Engineer: The target is translation initiation factor IF-1: METENTNINNTNNSQSSNQQSSQKAIRTEGRVLEALPNAFFKVLLDDKREIMGFLSGKMRLNKITILPGDKVTIEMSPYDKDKGRIVYRLK

The starting design is a nanobody: EVQLVESGGGLVQPGRSLTLSCAASGFTVSNNAMGWYRQAPGKQRELVAAIGGGSTFYADSVKGRFTISRDNAKNSIYLQMNSLRPEDTALYYCAAISLDISAPNYWGQGTQVTVSS

How does it sit?

Analyst: It lies across the target's strands and neighbouring loops. Binder A33 rests on target F40, while binder L47, A50, F57 and I97 surround target M52. In CDR3, L99 meets target F54, and I101 lies against target E75, S77, G84 and R85. Binder V2, N32 and Y106 gather around target I8. Numbering is sequential along each chain, not by an antibody scheme. All structures and outcomes here are computed predictions, untested by experiment.

Engineer: True or false: G53S changes predicted binding very little.

Analyst: True. This CDR2 position keeps its backbone hydrogen bond to target N38. Serine adds some packing there without evident benefit, so the starting sequence remains the working design.

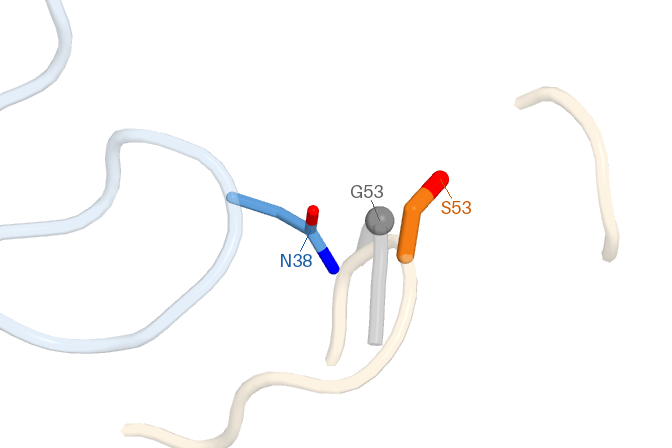
G53S beside target N38, with the old side chain gray, the new one orange and target residues blue. Each close-up shows one of several predicted models, with close polar atoms joined by dashes; the discussion ignores those that don't recur across predictions.

Engineer: Tell me if I97T compromises binding.

Analyst: Yes, predicted binding is compromised. Isoleucine in CDR3 rests against target M52, and the smaller, more polar threonine probably covers that greasy side chain less well. The design has no reliable pose to confirm this.

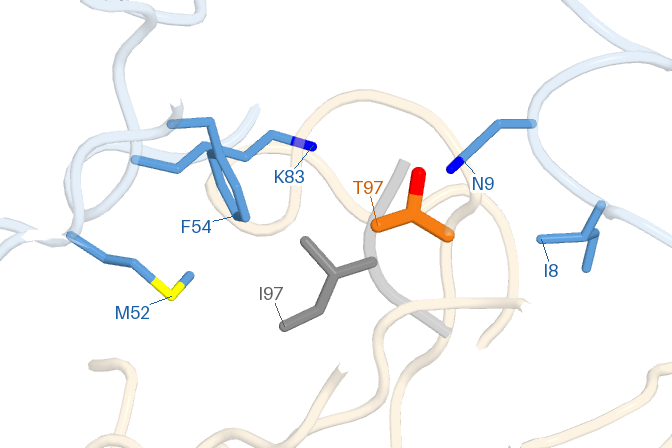
I97T overlaid on the earlier pose, near target I8, N9, M52, F54 and K83.

Engineer: Explain how G52K changes binding.

Analyst: It leaves predicted binding as is. Glycine in CDR2 only grazes target F40. Lysine lies against the ring, but binder A33 loses its own contact with it, so gain and loss may cancel.

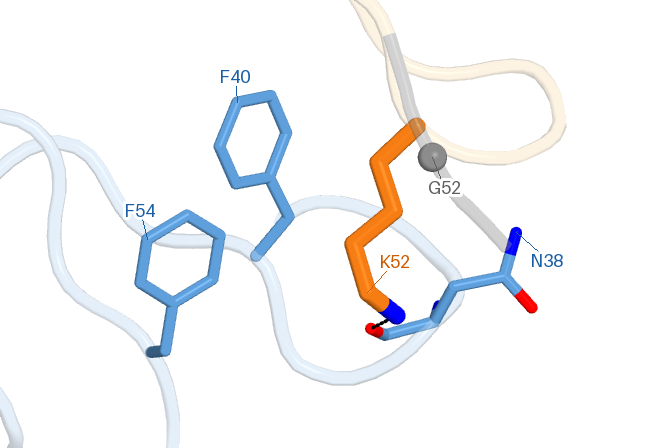
G52K with target N38, F40 and F54.

Engineer: If I101Q were made, would binding suffer?

Analyst: Yes, it is expected to suffer. This CDR3 isoleucine fits against target E75, S77, G84 and R85, with a backbone hydrogen bond to S77. The glutamine design cannot be placed with confidence, but the site may prefer a nonpolar side chain despite its polar residues.

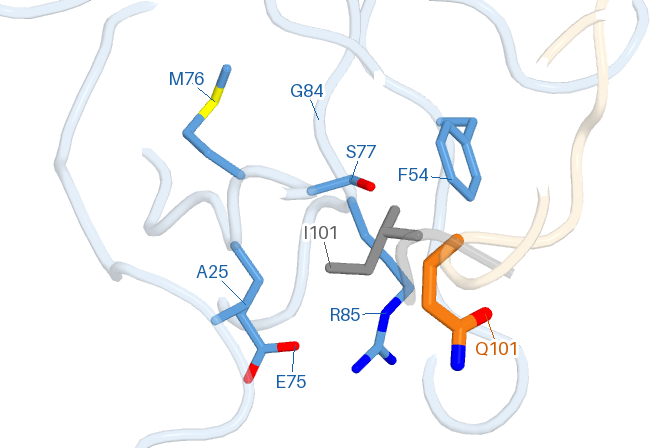
I101Q among target F54, E75, S77, G84 and R85.

Engineer: True or false: N32T, S98E and I101K together make little difference.

Analyst: False; predicted binding deteriorates. In the working design, N32 in CDR1 hydrogen-bonds to the backbone of target I8, the backbone of S98 in CDR3 bonds to target K83, and I101 supplies the packing just described. The new pose is uncertain, and no single substitution can be blamed.

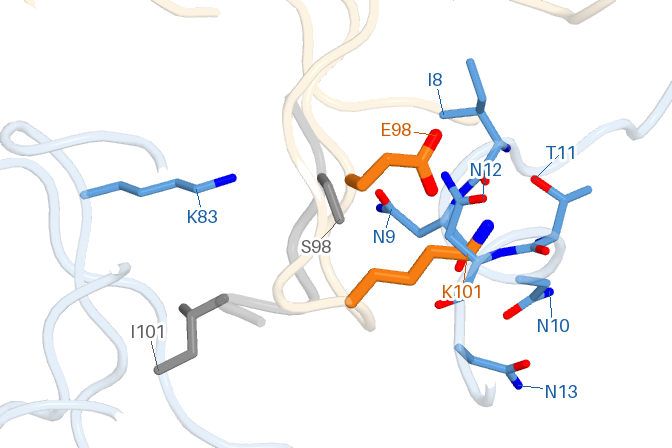
I101K and S98E overlaid on the earlier pose, with target I8 through N13 and K83.

Engineer: Tell me if G52Y compromises binding.

Analyst: It doesn't; it strengthens predicted binding, and joins the working design. Where glycine hardly reaches target F40, tyrosine presses on both F40 and N38, and binder F57 gains contact with target E50. Since lysine brings no benefit here, the broad aromatic ring probably matters more than size alone.

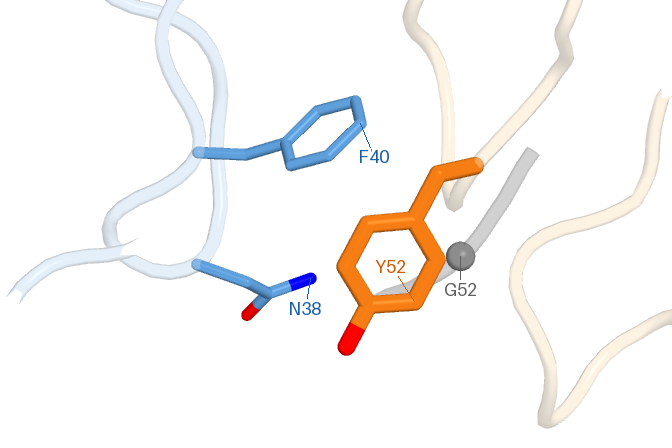
G52Y with target N38 and F40.

Engineer: Explain briefly how Y106W changes binding.

Analyst: Modelled binding stays about level. The larger CDR3 ring keeps contact with target I8 and reaches N13. Binder V2 also meets target I8, but binder N31 loses a hydrogen bond to target N5. The working design is unchanged.

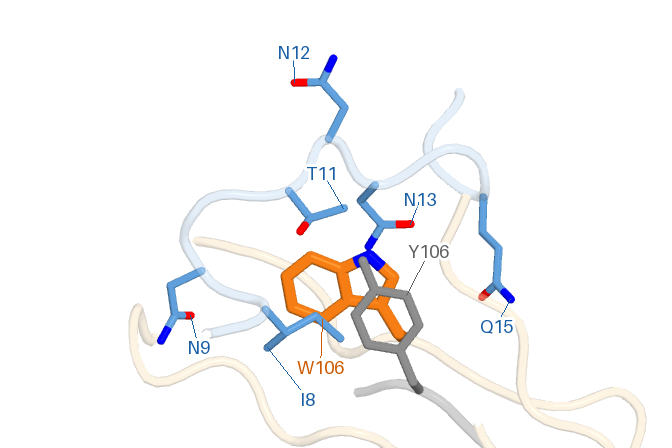
Y106W near target I8, N12, N13 and Q15.

Engineer: If F57V, P104E and Y106W were made together, would binding suffer?

Analyst: No, predicted binding would improve greatly, and all three enter the working design. In CDR2, F57 lies against target K42, E50, I51 and M52, whereas the compact valine meets E34, L36 and K42. In CDR3, position 104 gives up target Y79 and only brushes D80 and K83, while W106 touches target I8 and Q15.

Elsewhere, binder T28 and N31 engage target T6 and N7, binder Q44 trades target K81 for a hydrogen bond to R49, and binder Y37 leaves target D80. Y106W alone changes little, which points toward the other substitutions or the combination, without isolating any.

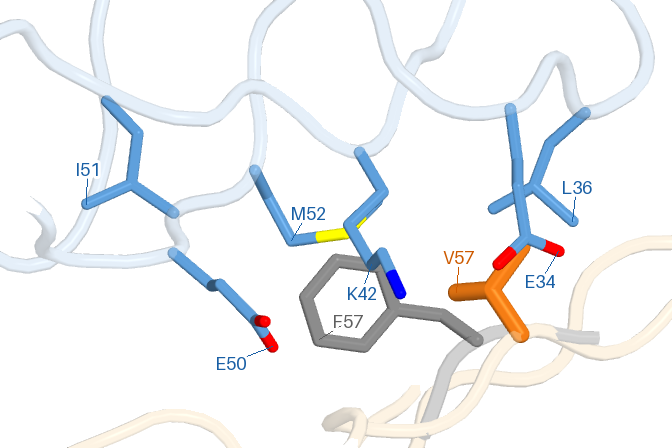
F57V among target E34, L36, K42, E50, I51 and M52.

Engineer: True or false: compared with this working design, A103K changes binding very little.

Analyst: True, as modelled, and it is not kept. The CDR3 backbone still hydrogen-bonds to target K83, which may explain the tolerance. Contact with target Q15 goes, and binder T28 and N31 exchange some hydrogen bonds for packing against target T6.

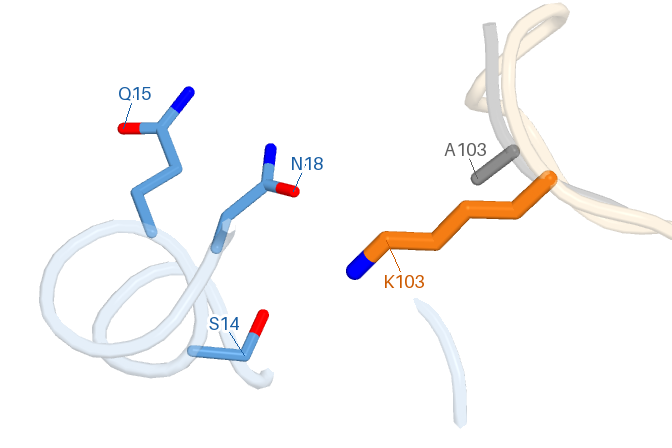
A103K near target S14, Q15 and N18.

Engineer: Tell me if S102E compromises binding.

Analyst: Yes, severely, in the prediction. This CDR3 serine only skims target Q20, and glutamate is just as loosely placed by target S21, A25 and Y79. The nanobody shifts, however: its T28 loses hydrogen bonds to target E4 and T6, and its Y37 returns to target D80. The local contacts don't explain that movement.

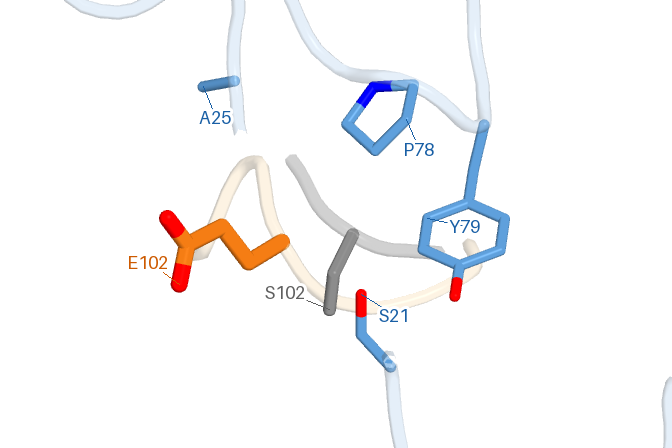
S102E near target S21, A25, P78 and Y79.

Engineer: What does N31D do?

Analyst: It sharply erodes predicted binding. Asparagine in CDR1 hydrogen-bonds to target N5 and holds N7 through packing and a backbone bond. Aspartate bonds only to target T6, the pose moves, and binder A33 leaves target F40. Aspartate's side chain adds a charge and cannot donate a hydrogen bond, either of which may unsettle this polar patch.

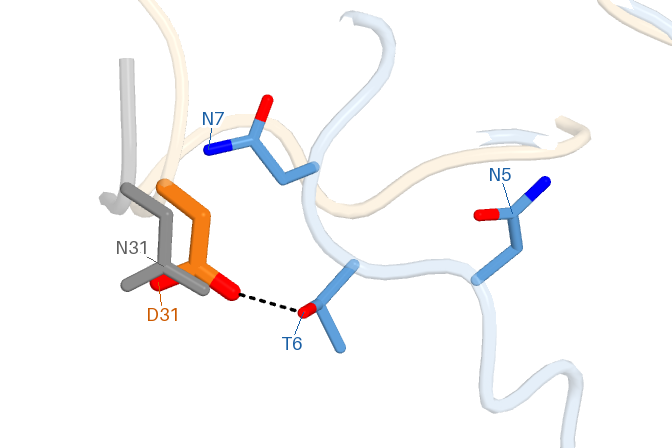
N31D with target N5, T6 and N7.

Engineer: If N31D, S55G and S102E were combined, would binding suffer?

Analyst: Yes, computed binding would suffer. Binder D31 has no lasting contact in place of target N5 and N7. In CDR2, G55 only skims target P37, where serine sits snugly, and binder E102 remains marginal. The pose shifts again. The drop is smaller than for N31D or S102E alone, for reasons the contacts don't reveal.

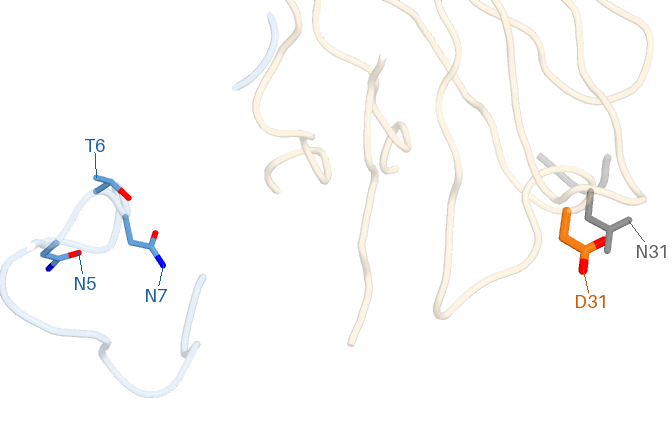
N31D in the combined design, beside target N5, T6 and N7.

Engineer: True or false: F27K changes binding very little.

Analyst: False; predicted binding deteriorates greatly. The CDR1 phenylalanine leans on target I8, while lysine finds no stable partner, and neighbouring T28 loses its bonds to target E4 and T6. A hydrophobic ring probably helps hold this stretch of the target in place.

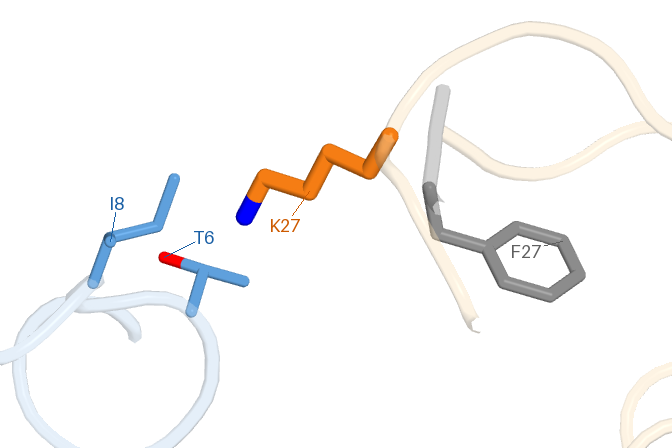
F27K with target T6 and I8.

Engineer: Tell me if V57W compromises binding.

Analyst: Yes, modelled binding is badly compromised. Tryptophan keeps target L36 and K42 but exchanges E34 for I51 and M52, much like the original phenylalanine. The nanobody moves, and its T28 loses the bonds to target E4 and T6. Bulk at this CDR2 position seems to force a less favorable seating.

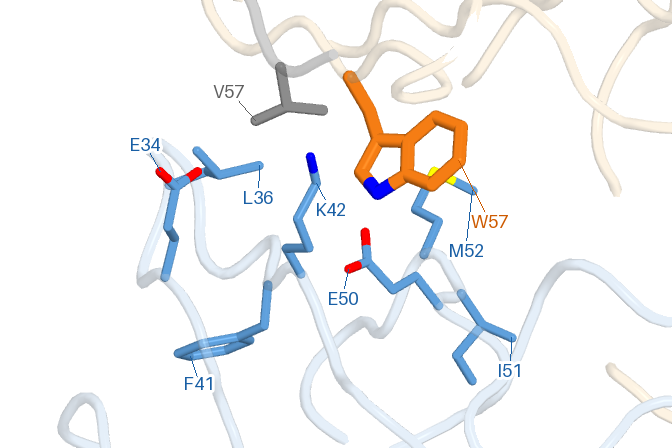
V57W among target E34, L36, K42, I51 and M52.

Engineer: Explain how reverting with Y52G, V57F and E104P changes binding.

Analyst: It erodes predicted binding heavily. Glycine gives up tyrosine's packing against target P37, N38 and F40, phenylalanine leaves target E34 for I51 and M52, and proline regains target Y79. The salt bridge from binder R45 to target D82 also disappears. This agrees with the earlier gains but doesn't apportion them.

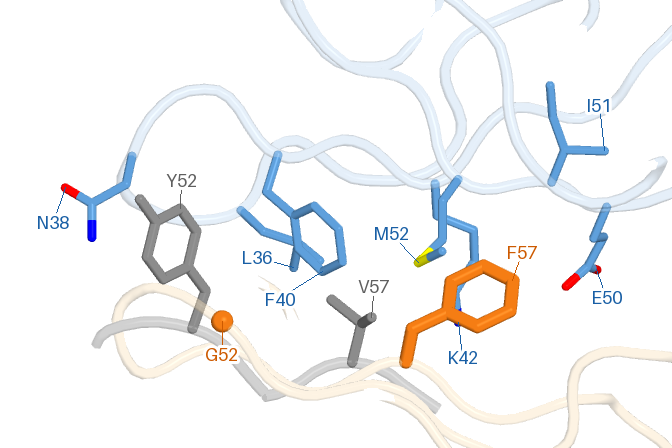
V57F and Y52G with target L36, N38, F40, K42 and M52.

Engineer: If S55A were made, would binding suffer?

Analyst: Yes, a large loss is predicted. Serine in CDR2 sits against target P37, whereas alanine scarcely reaches it or L36. The pose shifts, and CDR1 loses hydrogen bonds to target E4, N5 and T6. The hydroxyl may support the loop's shape, though the contacts don't establish that.

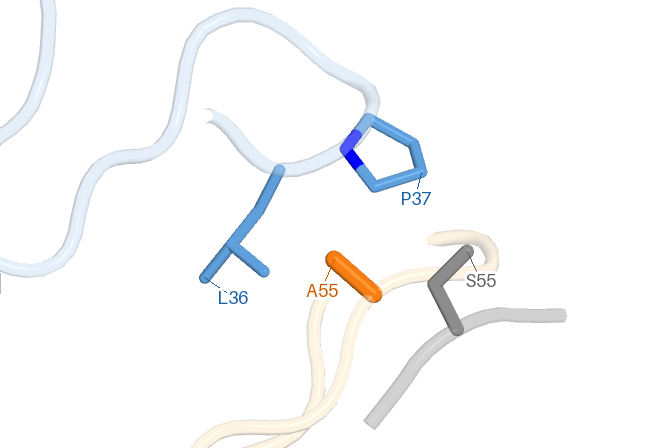
S55A beside target L36 and P37.

Engineer: True or false: I97F makes little difference to binding.

Analyst: False; computed binding falls steeply. In the working design, this CDR3 isoleucine touches target F40 and makes a backbone hydrogen bond to target N9. Phenylalanine keeps both and adds target M52, F54 and K83, yet CDR1 loses bonds to target E4, N5 and T6. With threonine also unfavorable in the starting design, the site appears to want a medium-sized hydrophobic residue.

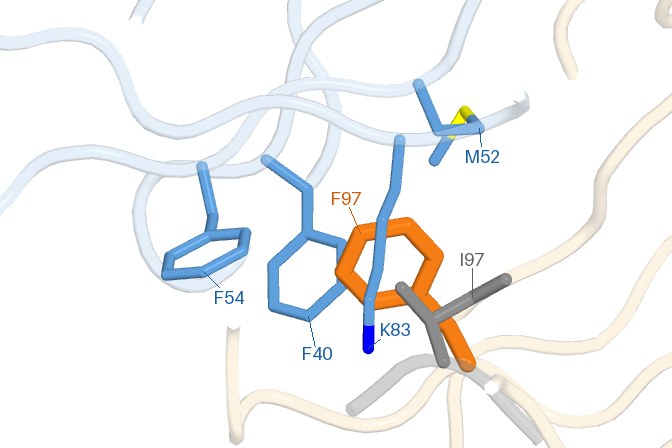
I97F among target F40, M52, F54 and K83.

Engineer: Tell me if A33L compromises binding.

Analyst: It doesn't; predicted binding strengthens, and the substitution is kept. Alanine in CDR1 touches only target F40, while leucine spans F40 and M52. Binder V57 gains target M52, and binder I97 trades target F40 for K83. Hydrogen bonds to target R49 and N38 are lost, so better filling of the hydrophobic patch plausibly outweighs them.

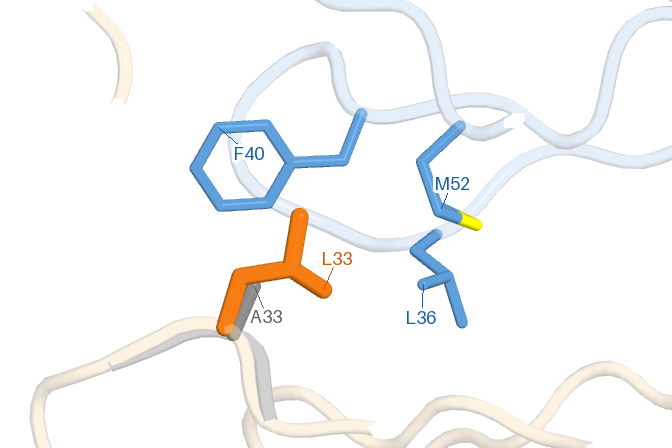
A33L with target L36, F40 and M52.

Engineer: Which design is best overall?

Analyst: The one carrying A33L, G52Y, F57V, P104E and Y106W, with a confidently modelled interface and far better predicted binding than the start: EVQLVESGGGLVQPGRSLTLSCAASGFTVSNNLMGWYRQAPGKQRELVAAIYGGSTVYADSVKGRFTISRDNAKNSIYLQMNSLRPEDTALYYCAAISLDISAENWWGQGTQVTVSS

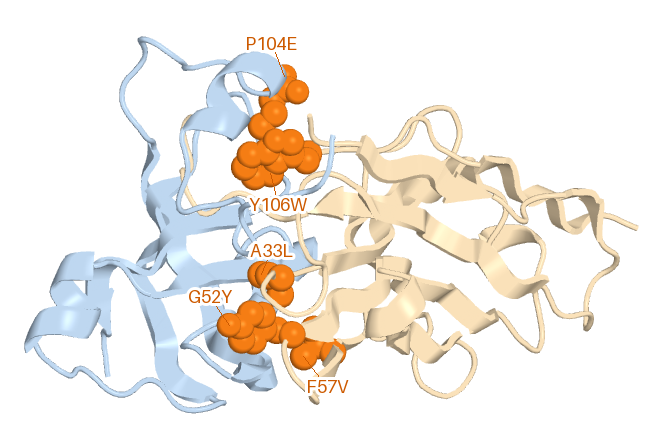
The final complex, with the target pale blue, the binder pale orange and side chains that differ from the start as orange spheres.

Engineer: What does this target want from a binder?

Analyst: The predictions favor closely fitted hydrophobic cover over target F40, M52 and F54, supplied by binder L33, I97 and L99, with aromatic Y52 against target P37, N38 and F40. They favor isoleucine at binder 101 and compact valine at 57, although valine's gain comes only in combination.

Around target I8 and the polar residues before it, they favor a ring at binder 27 and a neutral amide at 31, with either tyrosine or tryptophan at 106. Framework R45, D60 and K63 form modelled salt bridges with target D82, K42 and E34, respectively, though no substitution probes them.

They argue against lysine at binder 27, acids at 31 or 102, alanine at 55, large rings at 57 or 97, and polar replacements at 97 or 101. Extra local contact is not enough: the large predicted losses repeatedly coincide with CDR1 losing hydrogen bonds to the target's N-terminal stretch.